The target is a DUF1844 domain-containing protein.

Target sequence: MSNDDDRDIDETGLAPLPGAEATAPIDFTTFILSMSTSCMIQLGEIRDPEGRTAIDLESARHTIEILQMLDRKTEGNLSGEEDRMLAHVIADLRERYLAKHRGR

Starting minibinder: MSEAEEALRLAMESLARIYRRFREEGGDEEARRLARRIAAAKAHNAEFFGRFADADEEGLLRVFREVLGELLDEEEVERHAERFRRALRRAR

In silico complex, binder last:
């Protein structure tokens, strides 16, 4: 049925990568929420599969700084929902980081 | 409950807190859009939860359904649960 391979090109003009059919497409919000989980692990809020329980505040701070950098780099280019979601994620993680830092 | 199940529950409930703020601020429709993205984010993370030594597919799906079921209707929860199941199996 395909005359050539350009019939399946998405809105970016690129064909989907092989293996994409098994996962939902990633979008900005999904990516940020996934990073939030990573930070929760670094803060010791969620247990590591390898049995680690150590809090890694340096890595957690780095992850929060990445999120803050993304907030700056995306300024003016996020939907209202995306902007509010990112602000809430950053605020929640900062609050948790500060609590862990003080409790040390 | 297994450590894998506890980890998944904590991850999803932390995001459900953000869902509830969305609902307070912008109503049910906006919050449901966020809930769908929470579900998608956990499917992308499925490999992580599957790496726990005590990971059990049925147990992880039960937790996934329980938390997401407070956010979305049953039909949607089951669609997302199936995606999560496939992501868990791919990690094997």

All structures and binding outcomes here are predictions from modeled interfaces, not measurements.

## Trial 1

Problem: Binder R17 forms a salt bridge with target D92, near the like-charged R96, while binder F22 packs against target E81, R84, M85 and H88. What do R17E and F22R do?

Solution: Computed binding goes down, and no reliable pose emerges. Glutamate may repel target D92, and arginine target R84, but their effects cannot be separated.

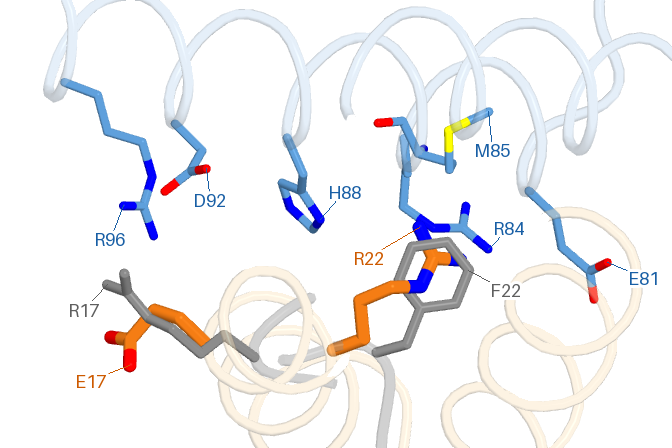
F22R and R17E (old side chains gray, new orange) with target E81, R84, M85, H88, D92 and R96 (blue). Dashes in these pictures mark polar contacts in a single prediction; only those that persist from model to model count as bonds in the text.

## Trial 2

Problem: Binder E3, early in helix 1, grazes target R47. How does E3W fare?

Solution: Predicted affinity is much lower, and the binder's placement is uncertain. An acid probably suits the nearby arginine better than a bulky ring does.

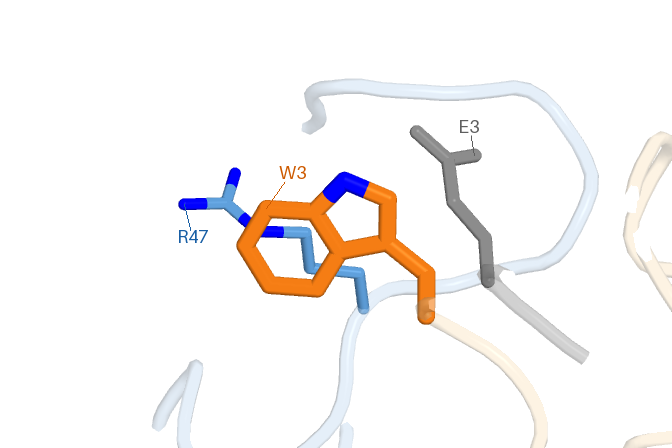
E3W with target R47.

## Trial 3

Problem: Binder R21 and F22 both touch target H88, and the phenylalanine also meets target E81, R84 and M85. What follows from R21K and F22L?

Solution: Computed binding goes up, making this the running best. Lysine keeps target H88, leucine contacts target R84 and M85, and binder E25 and L34 gain packing. The smaller leucine may let the helices settle, though neither substitution is isolated.

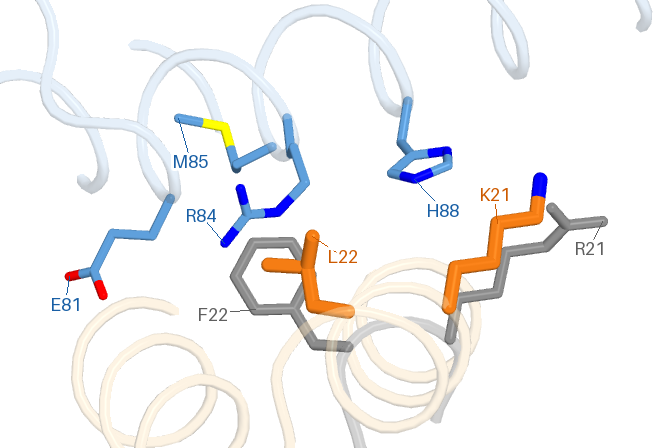
F22L and R21K with target E81, R84, M85 and H88.

## Trial 4

Problem: Binder A7 brushes target I46 and R47, binder K21 rests on target H88, and binder A41 skims target T30, L33 and S34. What happens with A7G, K21N and A41M?

Solution: This is expected to be a much weaker binder, with no dependable pose. Glycine may loosen helix 1, or methionine may crowd the interface.

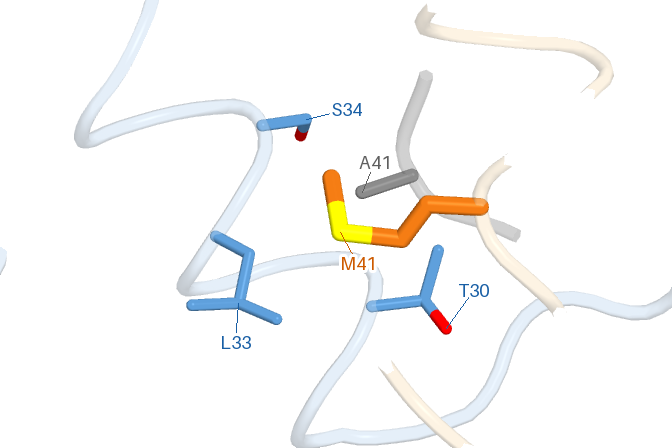
A41M with target T30, L33 and S34.

## Trial 5

Problem: Binder L15 contacts target L33. On binder helix 2, K42 hydrogen-bonds to target T37 and N45 grazes target S34 and T37. What do L15F, K42M and N45M bring?

Solution: Predicted affinity is higher, and all three join the running best. F15 spans target L33, S36 and M40, while M45 packs against target T37, which M42 only brushes. Together, the added nonpolar contacts plausibly outweigh the lost hydrogen bond.

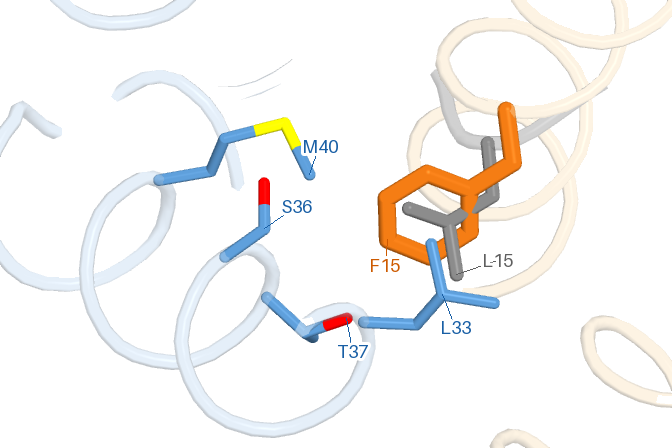
L15F with target L33, S36, T37 and M40.

## Trial 6

Problem: Binder L71, in helix 3, has no persistent target contact. What is the effect of L71E?

Solution: Computed binding goes down. The glutamate makes no lasting contact either, but binder F15 loses target M40. The charge may disturb the binder's own packing.

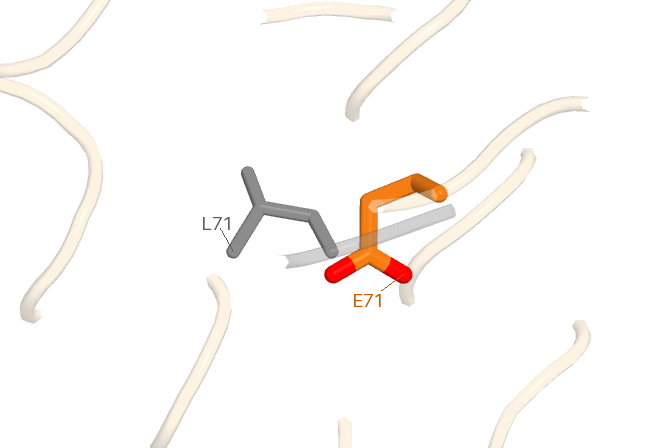
L71E, with no target residue close enough to draw.

## Trial 7

Problem: Binder M45 lies against target T37, and binder F48 against target I41, I46 and P49. How do M45V and F48Y compare?

Solution: The variant is expected to be a weaker binder. Valine only skims target S34, and tyrosine trades target I46 for a hydrogen bond to the R47 backbone. Reduced packing at either position could be responsible.

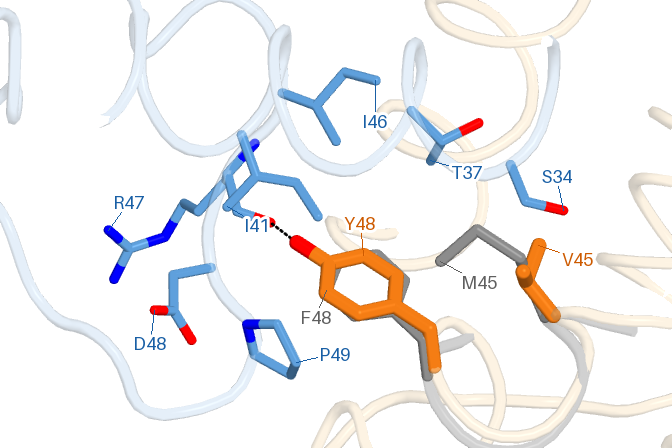
F48Y and M45V with target S34, T37, I41, I46, R47 and P49.

## Trial 8

Problem: Binder K21 leans on target H88. What does K21V do?

Solution: Predicted affinity is about the same, so lysine stays. Valine also meets H88, suggesting this contact needs no positive charge.

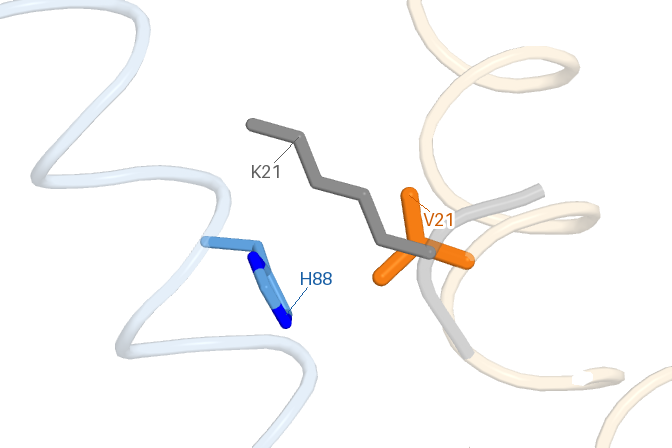
K21V with target H88.

## Trial 9

Problem: Binder R33 makes a salt bridge with target E81, and binder A41 touches target L33. What comes of R33K and A41K?

Solution: Predicted affinity is lower. K33 scarcely reaches target E81, K41 hydrogen-bonds to target S34, and binder F15 loses target M40. The new bond apparently cannot repay the lost bridge and packing.

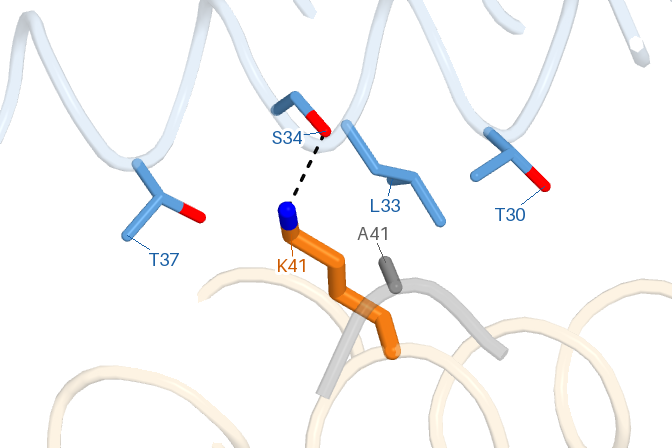
A41K with target T30, L33, S34 and T37.

## Trial 10

Problem: Binder E25 forms a salt bridge with target R84 and a hydrogen bond with target H88. How does E25I fare?

Solution: Computed binding goes down sharply, leaving no trustworthy pose. Isoleucine can make neither polar interaction, which likely explains the drop.

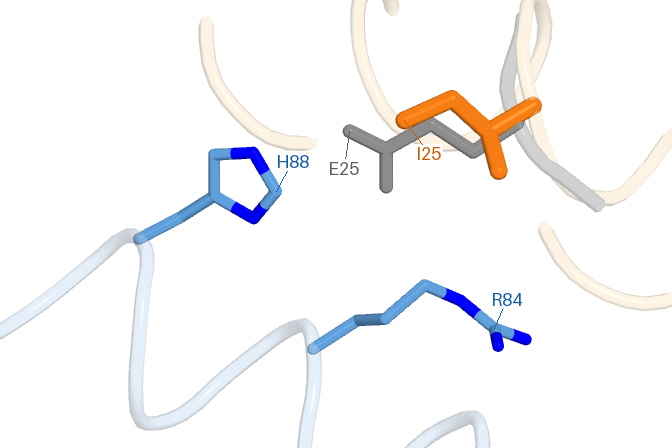
E25I with target R84 and H88.

## Trial 11

Problem: Binder M12, in helix 1, has no persistent target contact. What is the effect of M12L?

Solution: The design is expected to be a stronger binder and becomes the running best. L12 also lacks lasting contact. Binder I18, I38 and H44 gain target M85, L33 and I26, respectively, while binder F15 loses target S36 and M40. The benefit seems indirect, perhaps through helix packing.

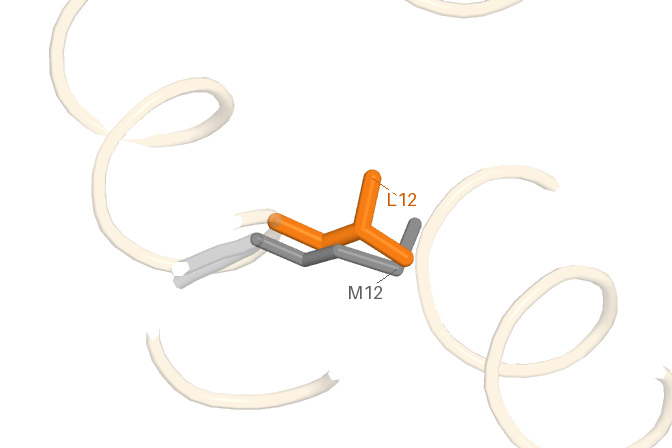
M12L, with no target residue near enough to show.

## Trial 12

Problem: Binder E3 forms a salt bridge with target R47, binder I38 contacts target L33, and binder R90 grazes target A22. What do E3Y, I38M and R90L do?

Solution: Computed binding holds roughly level, and none is kept. Y3 lies against target R47 and G51, M38 retains target L33, and L90 brushes target E21. Binder E6 takes over the salt bridge, possibly compensating.

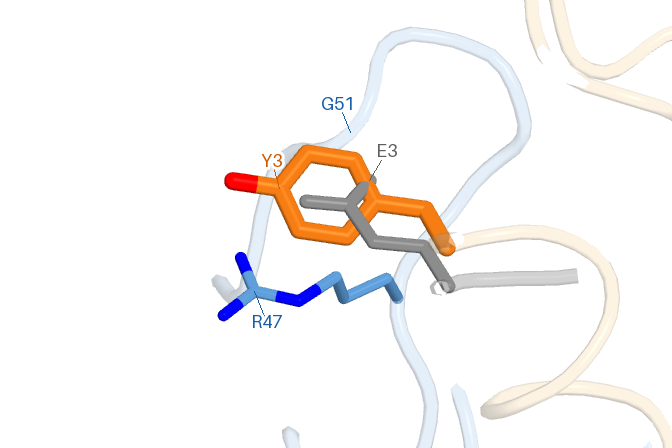
E3Y with target R47 and G51.

## Trial 13

Problem: Binder E3 pairs with target R47, binder L22 meets target R84 and H88, and binder loop residue F52 covers target R47, D48 and P49. What follows from E3P, L22M and F52P?

Solution: Predicted affinity is far lower. M22 contacts target E81, R84 and M85, but the prolines make little contact and binder F48 loses target I41 and P49. A loosened hold on the target's loop is a likely cause.

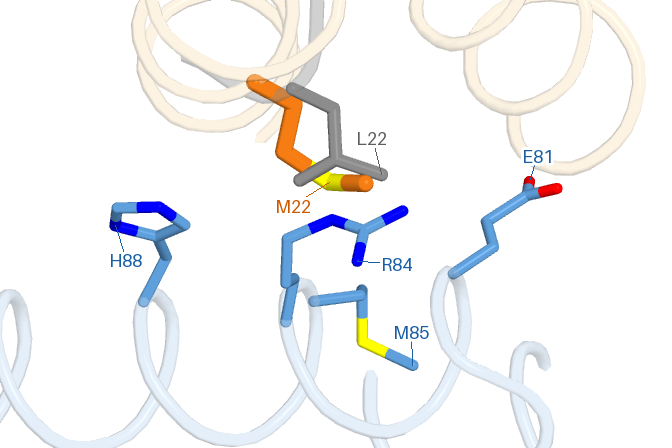
L22M with target E81, R84, M85 and H88.

## Trial 14

Problem: Binder L22 sits against target R84 and H88. How does L22Y compare?

Solution: Computed binding goes down. Tyrosine adds contact with target E81 and a hydrogen bond to R84, yet binder I18, E25 and E30 lose packing. The ring may displace its neighbors.

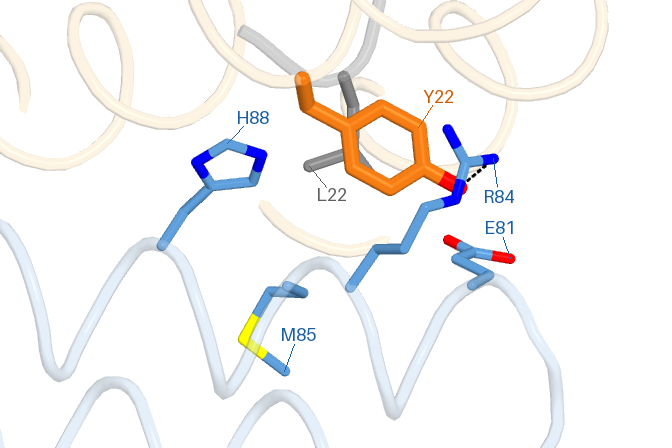
L22Y with target E81, R84, M85 and H88.

## Trial 15

Problem: Binder K21 touches target H88. Binder H44 packs against target A24, I26 and T30, hydrogen-bonding to the A24 backbone. What happens with K21E and H44Y?

Solution: Predicted affinity hardly moves, and the running best stands. E21 hydrogen-bonds to target H88, and Y44 to the backbone of target A24 and I26. Both seem to fill the existing roles.

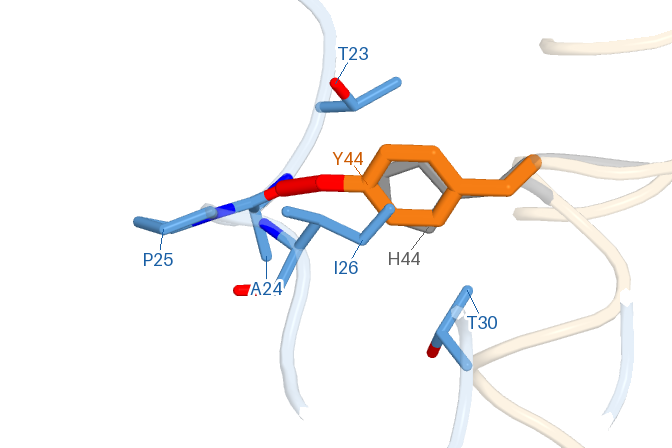
H44Y with target A24, I26 and T30.

## Trial 16

Problem: Binder L22 meets target R84 and H88, binder M45 meets target L33, and binder F48 meets target I41, I46 and P49. What do L22I, M45E and F48L bring?

Solution: A much weaker binder is expected. The pose shifts: I22 keeps its partners and E45 hydrogen-bonds to target S34, but L48 merely brushes target T23. Vacating the phenylalanine's hydrophobic patch probably contributes.

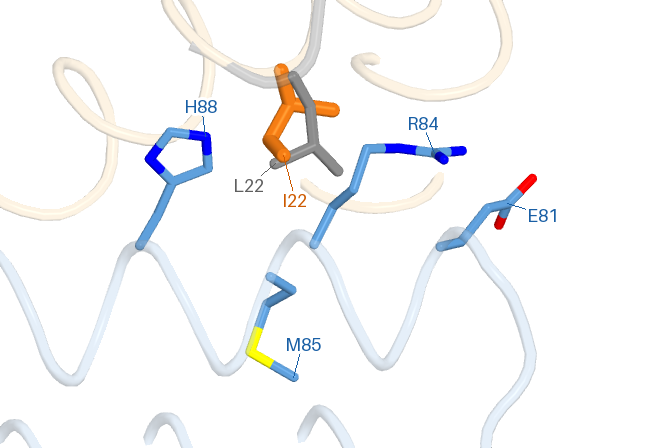
L22I with target E81, R84, M85 and H88.

## Trial 17

Problem: Binder R17 pairs with target D92, binder I18 nestles against target M85, H88 and V89, and binder F52 covers target R47 to P49. How do R17K, I18E and F52W fare?

Solution: Computed binding goes down steeply, and the pose is unresolved. Placing a charge against the nonpolar M85 and V89 is a plausible cause, though the other substitutions may contribute.

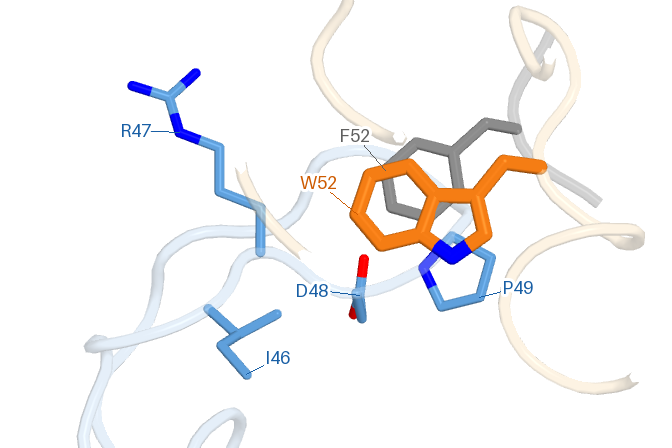
F52W with target I46, R47, D48 and P49.

## Trial 18

Problem: Binder R37 touches target T29 and forms a salt bridge with target E81. What does R37K do?

Solution: Computed binding is essentially unchanged, so arginine stays. Lysine keeps both contacts, suggesting either positive side chain serves.

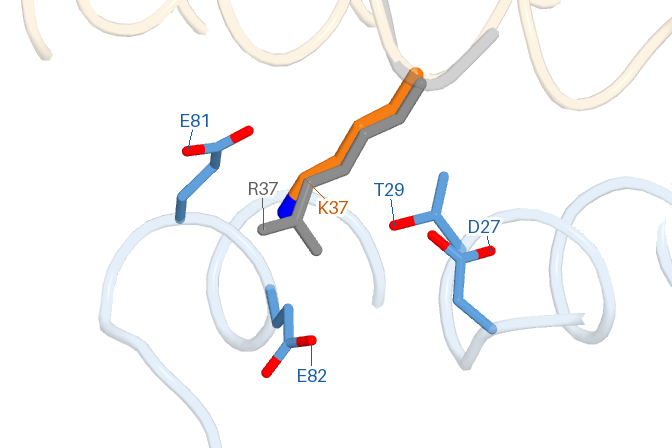
R37K with target D27, T29, E81 and E82.

## Trial 19

Problem: Binder E30 and R37 form salt bridges with target R84 and E81, respectively, and binder F52 covers target R47 to P49. What comes of E30T, R37F and F52M?

Solution: Predicted affinity is much lower. Threonine hydrogen-bonds to target E81, phenylalanine contacts target D27 and T29, and methionine retains only target P49. Losing both bridges and some loop coverage probably adds up.

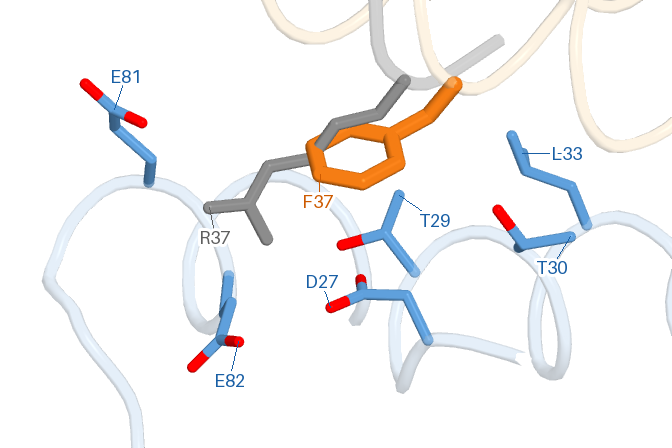
R37F with target D27, T29 and E81.

## The overall best

The design from trial 11 carries M12L, L15F, R21K, F22L, K42M and N45M. Its interface is confidently modeled, and its predicted affinity is far higher than the starting design's.

Final sequence: MSEAEEALRLALESFARIYRKLREEGGDEEARRLARRIAAAMAHMAEFFGRFADADEEGLLRVFREVLGELLDEEEVERHAERFRRALRRAR

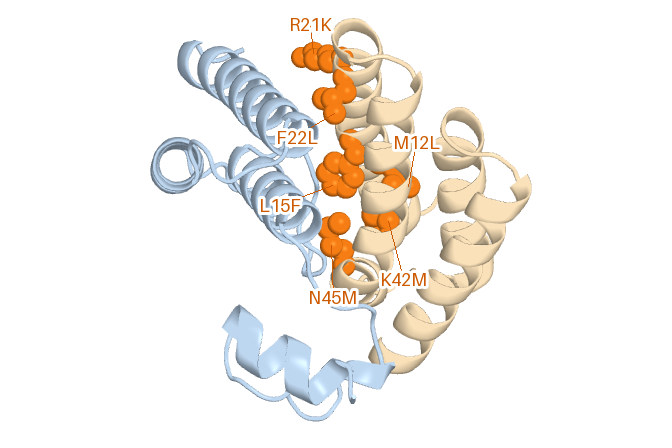
The final complex, with the target pale blue, the binder pale orange and side chains that differ from the start as orange spheres.

## What the target wants

The predictions favor nonpolar packing flanked by matched charges. Binder F15, I38 and M45 gather on target L33, binder I18 covers target M85 and V89, and binder F48 and F52 hold the target's loop around P49. Leucine is preferred to tyrosine at binder position 22, and to methionine at position 12.

Among polar contacts, the clearest case is binder E25 beside target H88. The models also pair binder E3 and E30 with target R47 and R84, binder R17 with target D92, and binder R33 and R37 with target E81. Binder position 37 accepts lysine, and position 21 tolerates varied chemistry.

The predictions disfavor binder substitutions E3W, L22Y, E25I and L71E, each tested alone. Less certainly, since these came in combinations, they argue against replacing binder F48 or F52, enlarging A41, or putting an acid at position 17 or 18.